Designing a minibinder for phosphoenolpyruvate guanylyltransferase

Our target was phosphoenolpyruvate guanylyltransferase from Actinomycetota: MVLSGSAGDDTIVLVPIRSFDDAKSRLAESLDQQRRRVLMRQMAETVVAAAHDLPVWVVTDDDEVVLWAQGMHVPAQRVRVSGLNAAITAAEAAAERAGAARILIAHADLPYASDLRVVTGRGVVIAPDRYRDGTNVMSLPTGTGFRFAYGPGSFEKHHAEATRLGLDFSEIDDPSLAWDVDSPADLPPHLARSTHDASRHDSDTAQRSTSHSAATTSNVP

The starting binder was: SIEEDFKELQEEALEDFMNNDDNFELIVKHIEKIIKYAEKLPEKEFKEFVKEFKKDLEELKKSGKSPEEKKEDAQLLFMLIFLGLKDILKKLQ

Backbone model:
Amino acid sequence: MVLSGSAGDDTIVLVPIRSFDDAKSRLAESLDQQRRRVLMRQMAETVVAAAHDLPVWVVTDDDEVVLWAQGMHVPAQRVRVSGLNAAITAAEAAAERAGAARILIAHADLPYASDLRVVTGRGVVIAPDRYRDGTNVMSLPTGTGFRFAYGPGSFEKHHAEATRLGLDFSEIDDPSLAWDVDSPADLPPHLARSTHDASRHDSDTAQRSTSHSAATTSNVP
Amino acid sequence: SIEEDFKELQEEALEDFMNNDDNFELIVKHIEKIIKYAEKLPEKEFKEFVKEFKKDLEELKKSGKSPEEKKEDAQLLFMLIFLGLKDILKKLQ
């Protein structure tokens, strides 16, 4: 007995959180594990709060994240698939079955997020990261067969996918949504060549480069 | 209100960070601004919270780190301070 005929009112916010221990290479270089976990939770709580009156589902397969979401009275959609794109695809299907006409996907590492509702409208609406490379927040209609391409270059890939499906596309320029924690490790190629040129890492990146002795700084409590 | 003041401080900093600045000194300016604001608030929790970050900021200023490392650490420091102050405000409400 879903009575909503109002397309804009049927949005579910999806916040994917793989783990509070996931490698944030910038944070791992500067903070010990306990502080990283606290900061990750604070950012996730900031993003959830930025949904305001929109319903939020946390998308995860991690027991600790599920318990955290339960404590916040936010439903957790447990997805047992590997990889962010597959997890979002599964969560979209669940949201559509629950009657959502749109989803709004927000990364959990947006420390300054204040209002996700600015990323609404017709078709695909994106607030990219500050480099216009990644997709920090995206909303779109459910049920279109949209192929999610989160990862490097996702902003342009998602634009191209909207075009392929004949969906409207718009961009939101909001500084509070543009700033995310883990972008510097994935800078555009011309900026990503740093002091690591001599030890080339493959872009197959199951392994995060971390040096505890090199990343420990006394300027972060 | 305190909440609106934090929002204004954040917006000013983010605008500077994105449009005018990739250097350490401007980020430090914003760190000092939010610390000074927090110290003027009547609730002691704000002042007590920022006290440790004042020491961390001075250590960062004196460090022999590269300009890029200093910039990155200052951005992290601002983030930690901002999120912590918002958390304190939420708990006091």

Every structure and binding outcome here was predicted by computation, and none was measured.

Design 1. Next to the starting binder, our first working design, the variant with M18E and L83I was predicted to bind far worse. In binder helix 1, M18 had rested on the target's P175, whereas glutamate hydrogen-bonded to its W179. In helix 4, I83 kept target P111 and added M43, while binder M79 reached target W179. Losing a nonpolar contact may have hurt, but this pair alone could not separate the mutations.

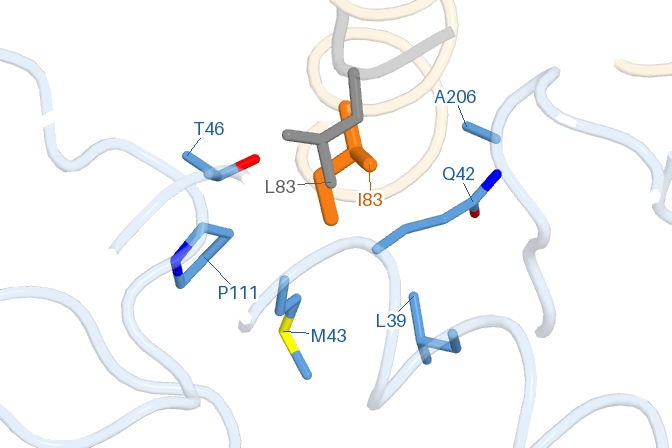
L83I, with the old side chain gray, the new one orange, and target residues including M43 and P111 blue. The close-ups each come from a single predicted structure, whose polar contacts are dashed; the text counts only contacts that most of the models share.

Design 2. For this binder, Q10I was computed to be roughly binding-neutral. In helix 1, isoleucine still lay against the target's Y112 but lost glutamine's hydrogen bond to that residue's backbone. The bond therefore seemed dispensable. The mutation was not kept.

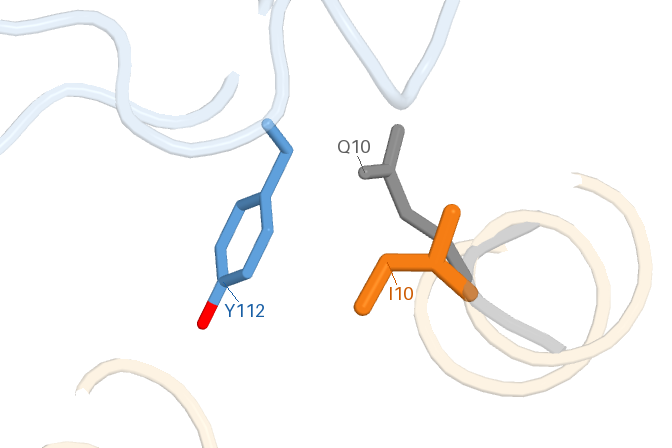
Q10I beside target Y112, with the old binder laid onto the new pose.

Design 3. The binder was altered by D56T and L80F, and its predicted grip loosened. Position 56, in helix 3, had no steady target contact either way. In helix 4, F80 kept the target's L31 and L39 and added R35, but the binder shifted and its E72 lost a backbone hydrogen bond to target R26. Either mutation could have been responsible, and both were dropped.

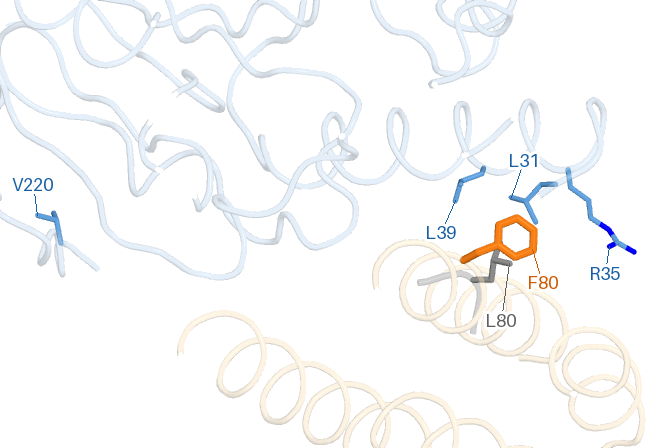
L80F among target L31, R35 and L39.

Design 4. The variant with E59D and D73V gave near parity in predicted affinity and was set aside. Position 59, in helix 3, never engaged the target steadily, and position 73, in helix 4, lost a faint touch on target S30. Binder E72 and F82 also let go of target R26 and Y112, respectively, suggesting that neither contact was essential.

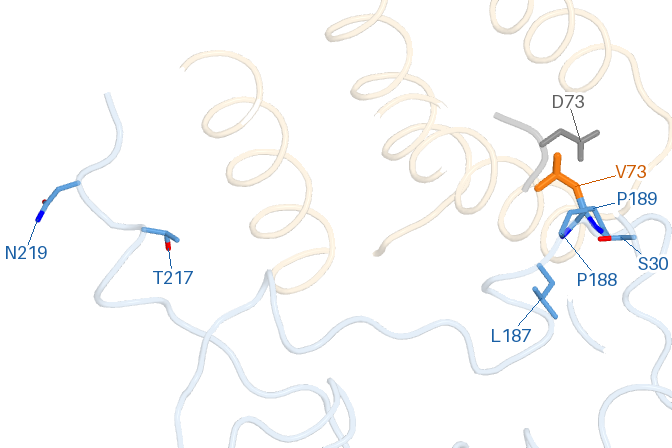
D73V with target residues including S30 and P188.

Design 5. My read on L83I alone was a probable loss in predicted affinity. Isoleucine kept the target's P111 and added Q42 and M43, and binder D87 gained a hydrogen bond to target Q42. Those gains did not explain the loss; perhaps branching next to the backbone fitted this spot poorly. Since design 1 fell further, M18E had probably done harm of its own.

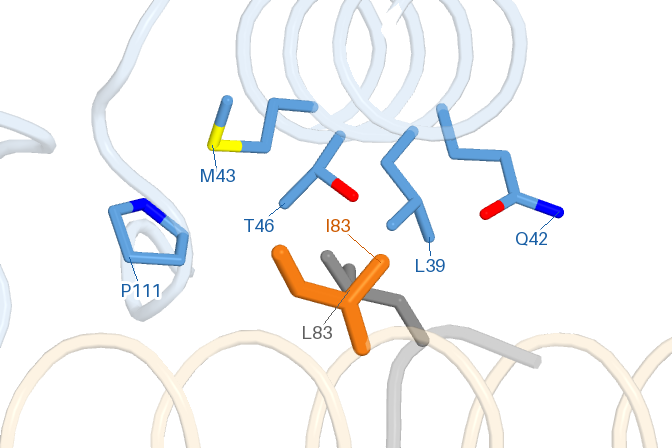
L83I with target Q42, M43 and P111.

Design 6. Compared with the working design, the E59Y variant was predicted to bind worse. Neither glutamate nor tyrosine at this helix 3 position held a steady contact with the target. The pose moved, but the contacts offered no explanation.

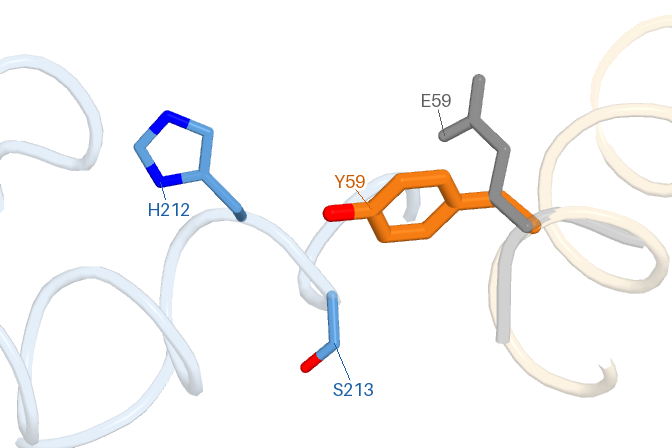
E59Y with target H212 and S213, the old binder superimposed on the new pose.

Design 7. L83F was modelled as making little difference to binding, so leucine stayed. The ring kept the target's P111 and reached Q42 and M43, and binder D87 hydrogen-bonded to target Q42. Meanwhile, target Y112 lost its hydrogen bond from binder Q10 and its contact with binder F82. Gains and losses may have cancelled.

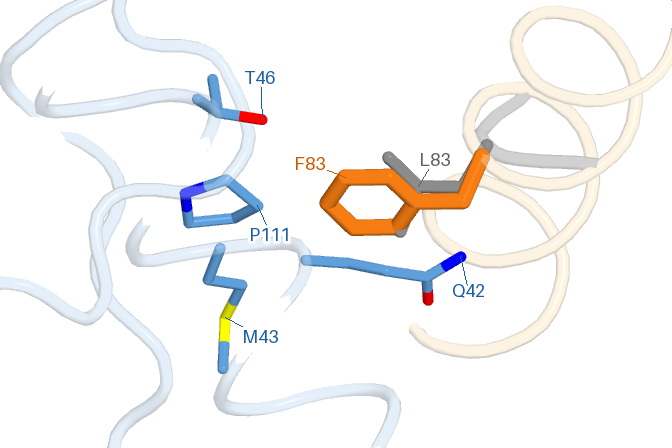
L83F with target Q42, M43 and P111, the old binder overlaid on the new pose.

Design 8. The binder received D87N, and its computed hold on the target weakened. Both side chains at this helix 4 position only grazed the target's Q42, which explained little. Asparagine is close to aspartate in shape but uncharged, so the negative charge may have mattered.

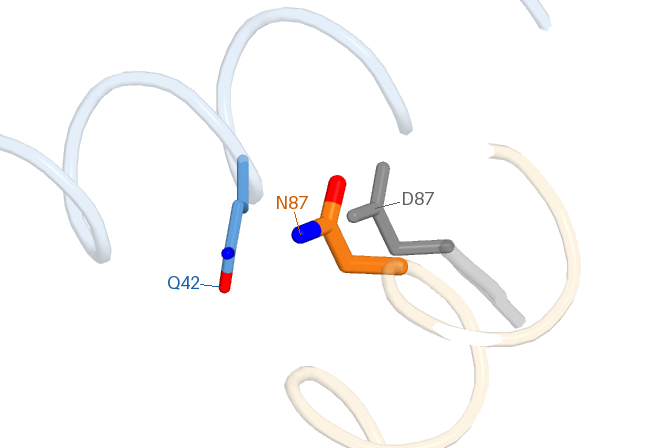
D87N beside target Q42.

Design 9. Variant D56V gave a predicted affinity loss. Aspartate in helix 3 had no steady partner on the target, while valine settled against its P188, so the contacts did not account for the decline. Valine and the threonine of design 3 both branch next to the backbone, which may have suited this helical position poorly.

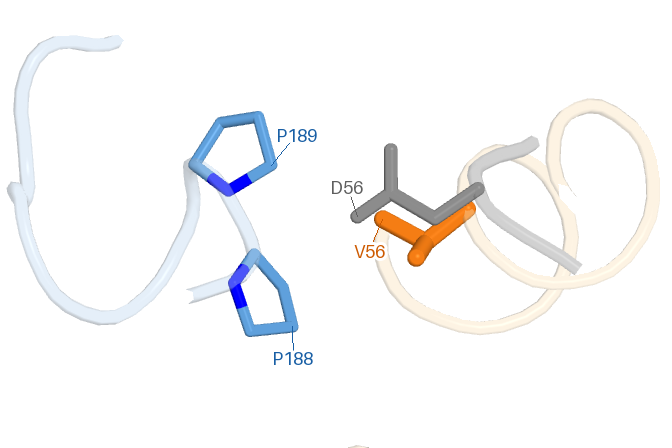
D56V with target P188 and P189, the old binder laid onto the new pose.

Design 10. I read L80I as a probable gain in predicted affinity. In helix 4, isoleucine lay against the target's L31 and L39, just as leucine had. With the partners unchanged, I could only infer that its shape fitted this nonpolar patch better. This became the working design.

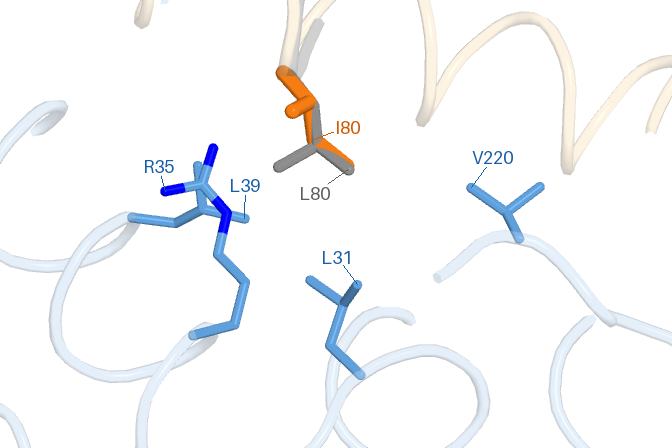
L80I among target L31, R35 and L39.

Design 11. Next to the working design, now carrying I80, the M18F variant was predicted to bind better. Methionine in helix 1 had touched the target's R130 and P175; phenylalanine kept both and added A178 and W179. A broad, rigid ring plausibly covered this largely nonpolar surface more fully, although binder I80 slipped off target L31. M18F was carried forward.

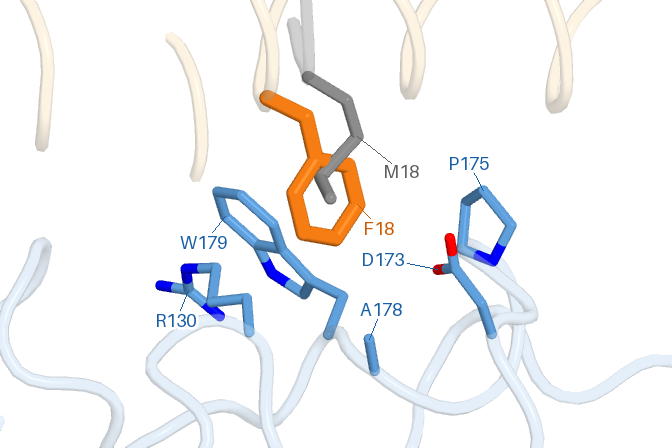
M18F with target R130, P175, A178 and W179.

Design 12. For this binder, K90Y was predicted to be about binding-neutral and was not retained. Lysine in helix 4 had formed a salt bridge with the target's E45, whereas tyrosine found no lasting partner. The bridge apparently contributed little, as often happens when water competes for the charges.

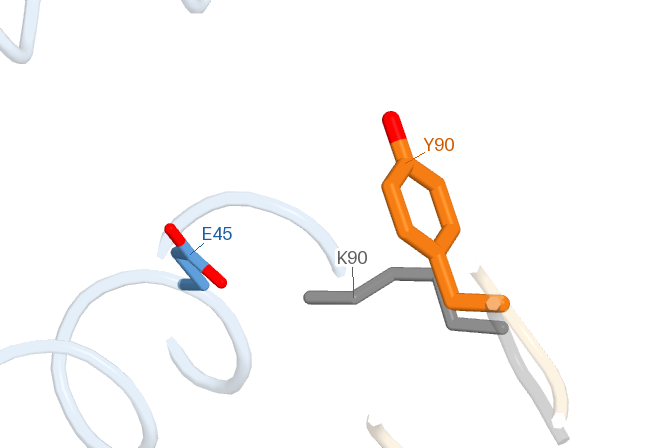
K90Y with target E45.

Design 13. The binder was changed by D87Y, and its modelled grip loosened. In the current working design, D87 formed a salt bridge with the target's R41 and both hydrogen-bonded to and leaned on its Q42, despite the like charge of target E45 nearby. Tyrosine merely brushed Q42, and binder K90 lost its bridge to E45. Together with D87N, this suggested that the carboxylate was useful.

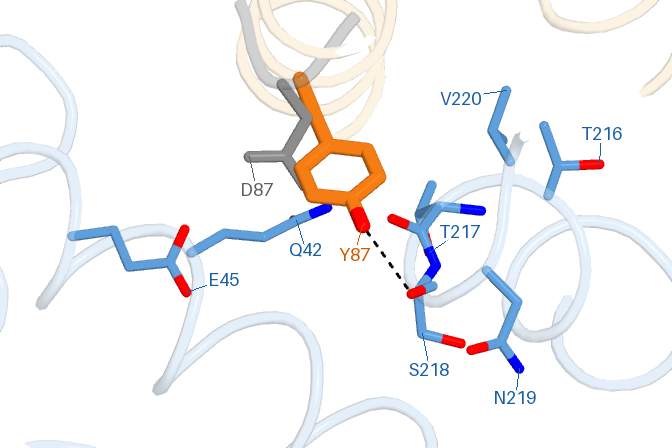
D87Y with target residues including Q42 and E45.

Design 14. Variant L83D produced a large loss in predicted affinity. Leucine had nestled against the target's Q42 and P111; with aspartate, the binder could not be placed reliably, leaving no new contacts to interpret. Burying a charge is costly, which probably explained why aspartate fared worse than either nonpolar replacement tried alone here.

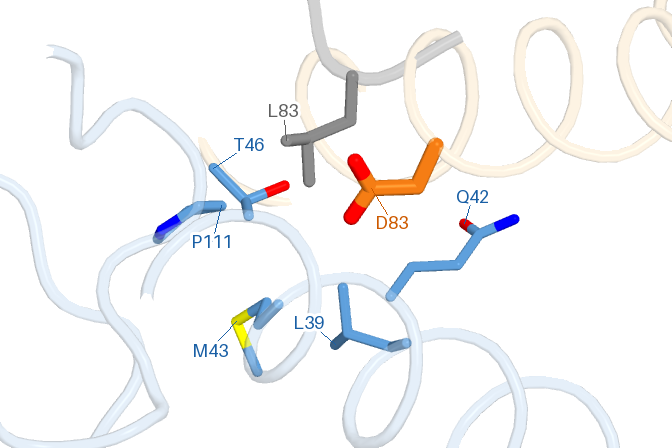
L83D with target residues including Q42, M43 and P111.

Design 15. My read on Q10K with D21P was a likely gain in computed affinity. In helix 1, lysine gave up glutamine's contacts with the target's Y112. In a binder loop, proline met target W179, where aspartate had made no steady contact. As the pose shifted, binder F18 gained target Y112 and S176, while binder L14 left target P175, S176 and W179. Proline often sits well against aromatic rings, but neither mutation was tested alone. Both entered the working design.

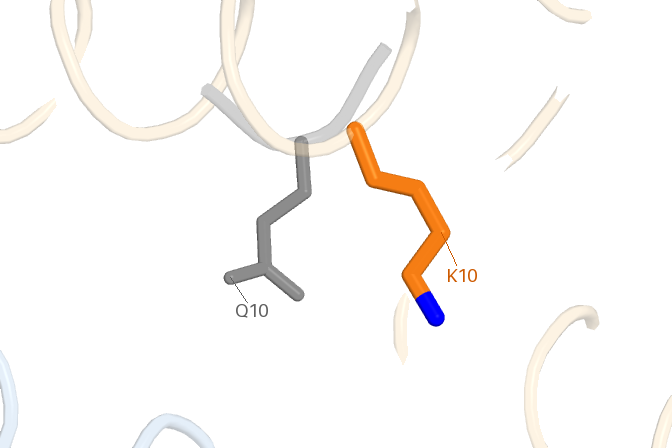
Q10K with the old binder overlaid on the new pose and no target residue near enough to draw.

Design 16. Beside the working design, the variant with F17I and F53N was predicted to bind about equally well. In helix 1, the smaller I17 kept the target's W179 but lost Y112. In helix 3, N53 lacked phenylalanine's glancing contact with target R35. Binder F18 picked up target W179, perhaps compensating. Neither mutation was kept.

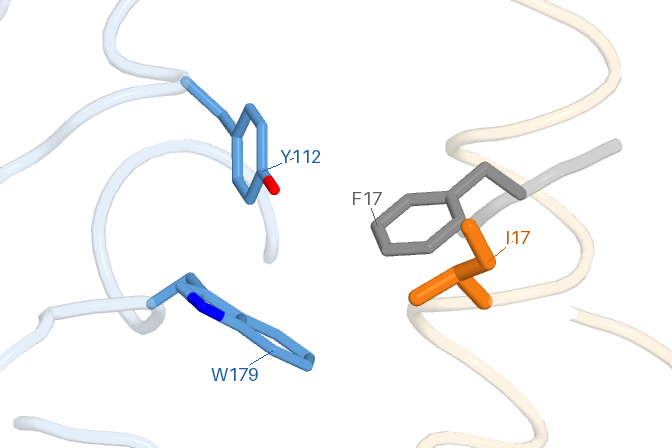
F17I with target Y112 and W179.

The best overall was design 15, which carried Q10K, M18F, D21P and L80I. It was predicted to bind far better than the starting binder, with a confidently modelled interface.

Its sequence was: SIEEDFKELKEEALEDFFNNPDNFELIVKHIEKIIKYAEKLPEKEFKEFVKEFKKDLEELKKSGKSPEEKKEDAQLLFMIIFLGLKDILKKLQ

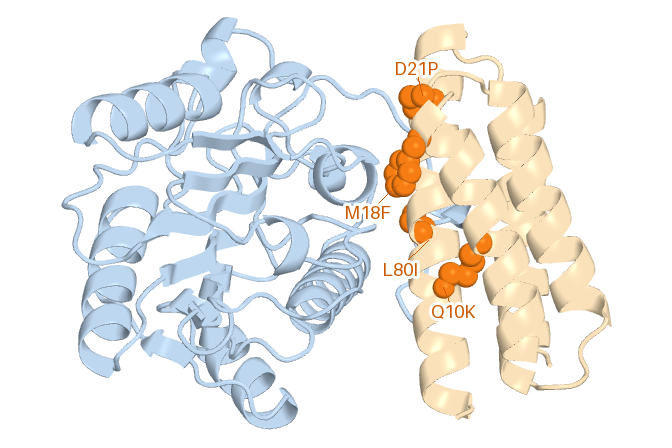
The whole final complex, with the target pale blue, the binder pale orange, and side chains that differ from the start as orange spheres.

So what did this target want? The predictions favored nonpolar side chains around its Y112 and W179. Binder L14, F17, F18, F78, M79 and F82 gathered on Y112, while binder F17, P21 and Q75 met W179. An aromatic ring was favored at binder position 18, as was proline at 21 when paired with lysine at 10. Along helix 4, the predictions favored isoleucine at 80 against target L39, leucine or phenylalanine at 83 against target Q42 and P111, and aspartate at 87 facing target R41 and Q42. Binder K86 also hydrogen-bonded to target T46, but was never varied.

The predictions argued against aspartate or isoleucine at binder position 83, losing the carboxylate at 87, and probably glutamate at 18. They also disfavored valine at 56 and tyrosine at 59, for reasons the contacts left open. Extra contacts alone did not ensure better predicted binding; each side chain's shape and charge apparently had to suit its patch of the target.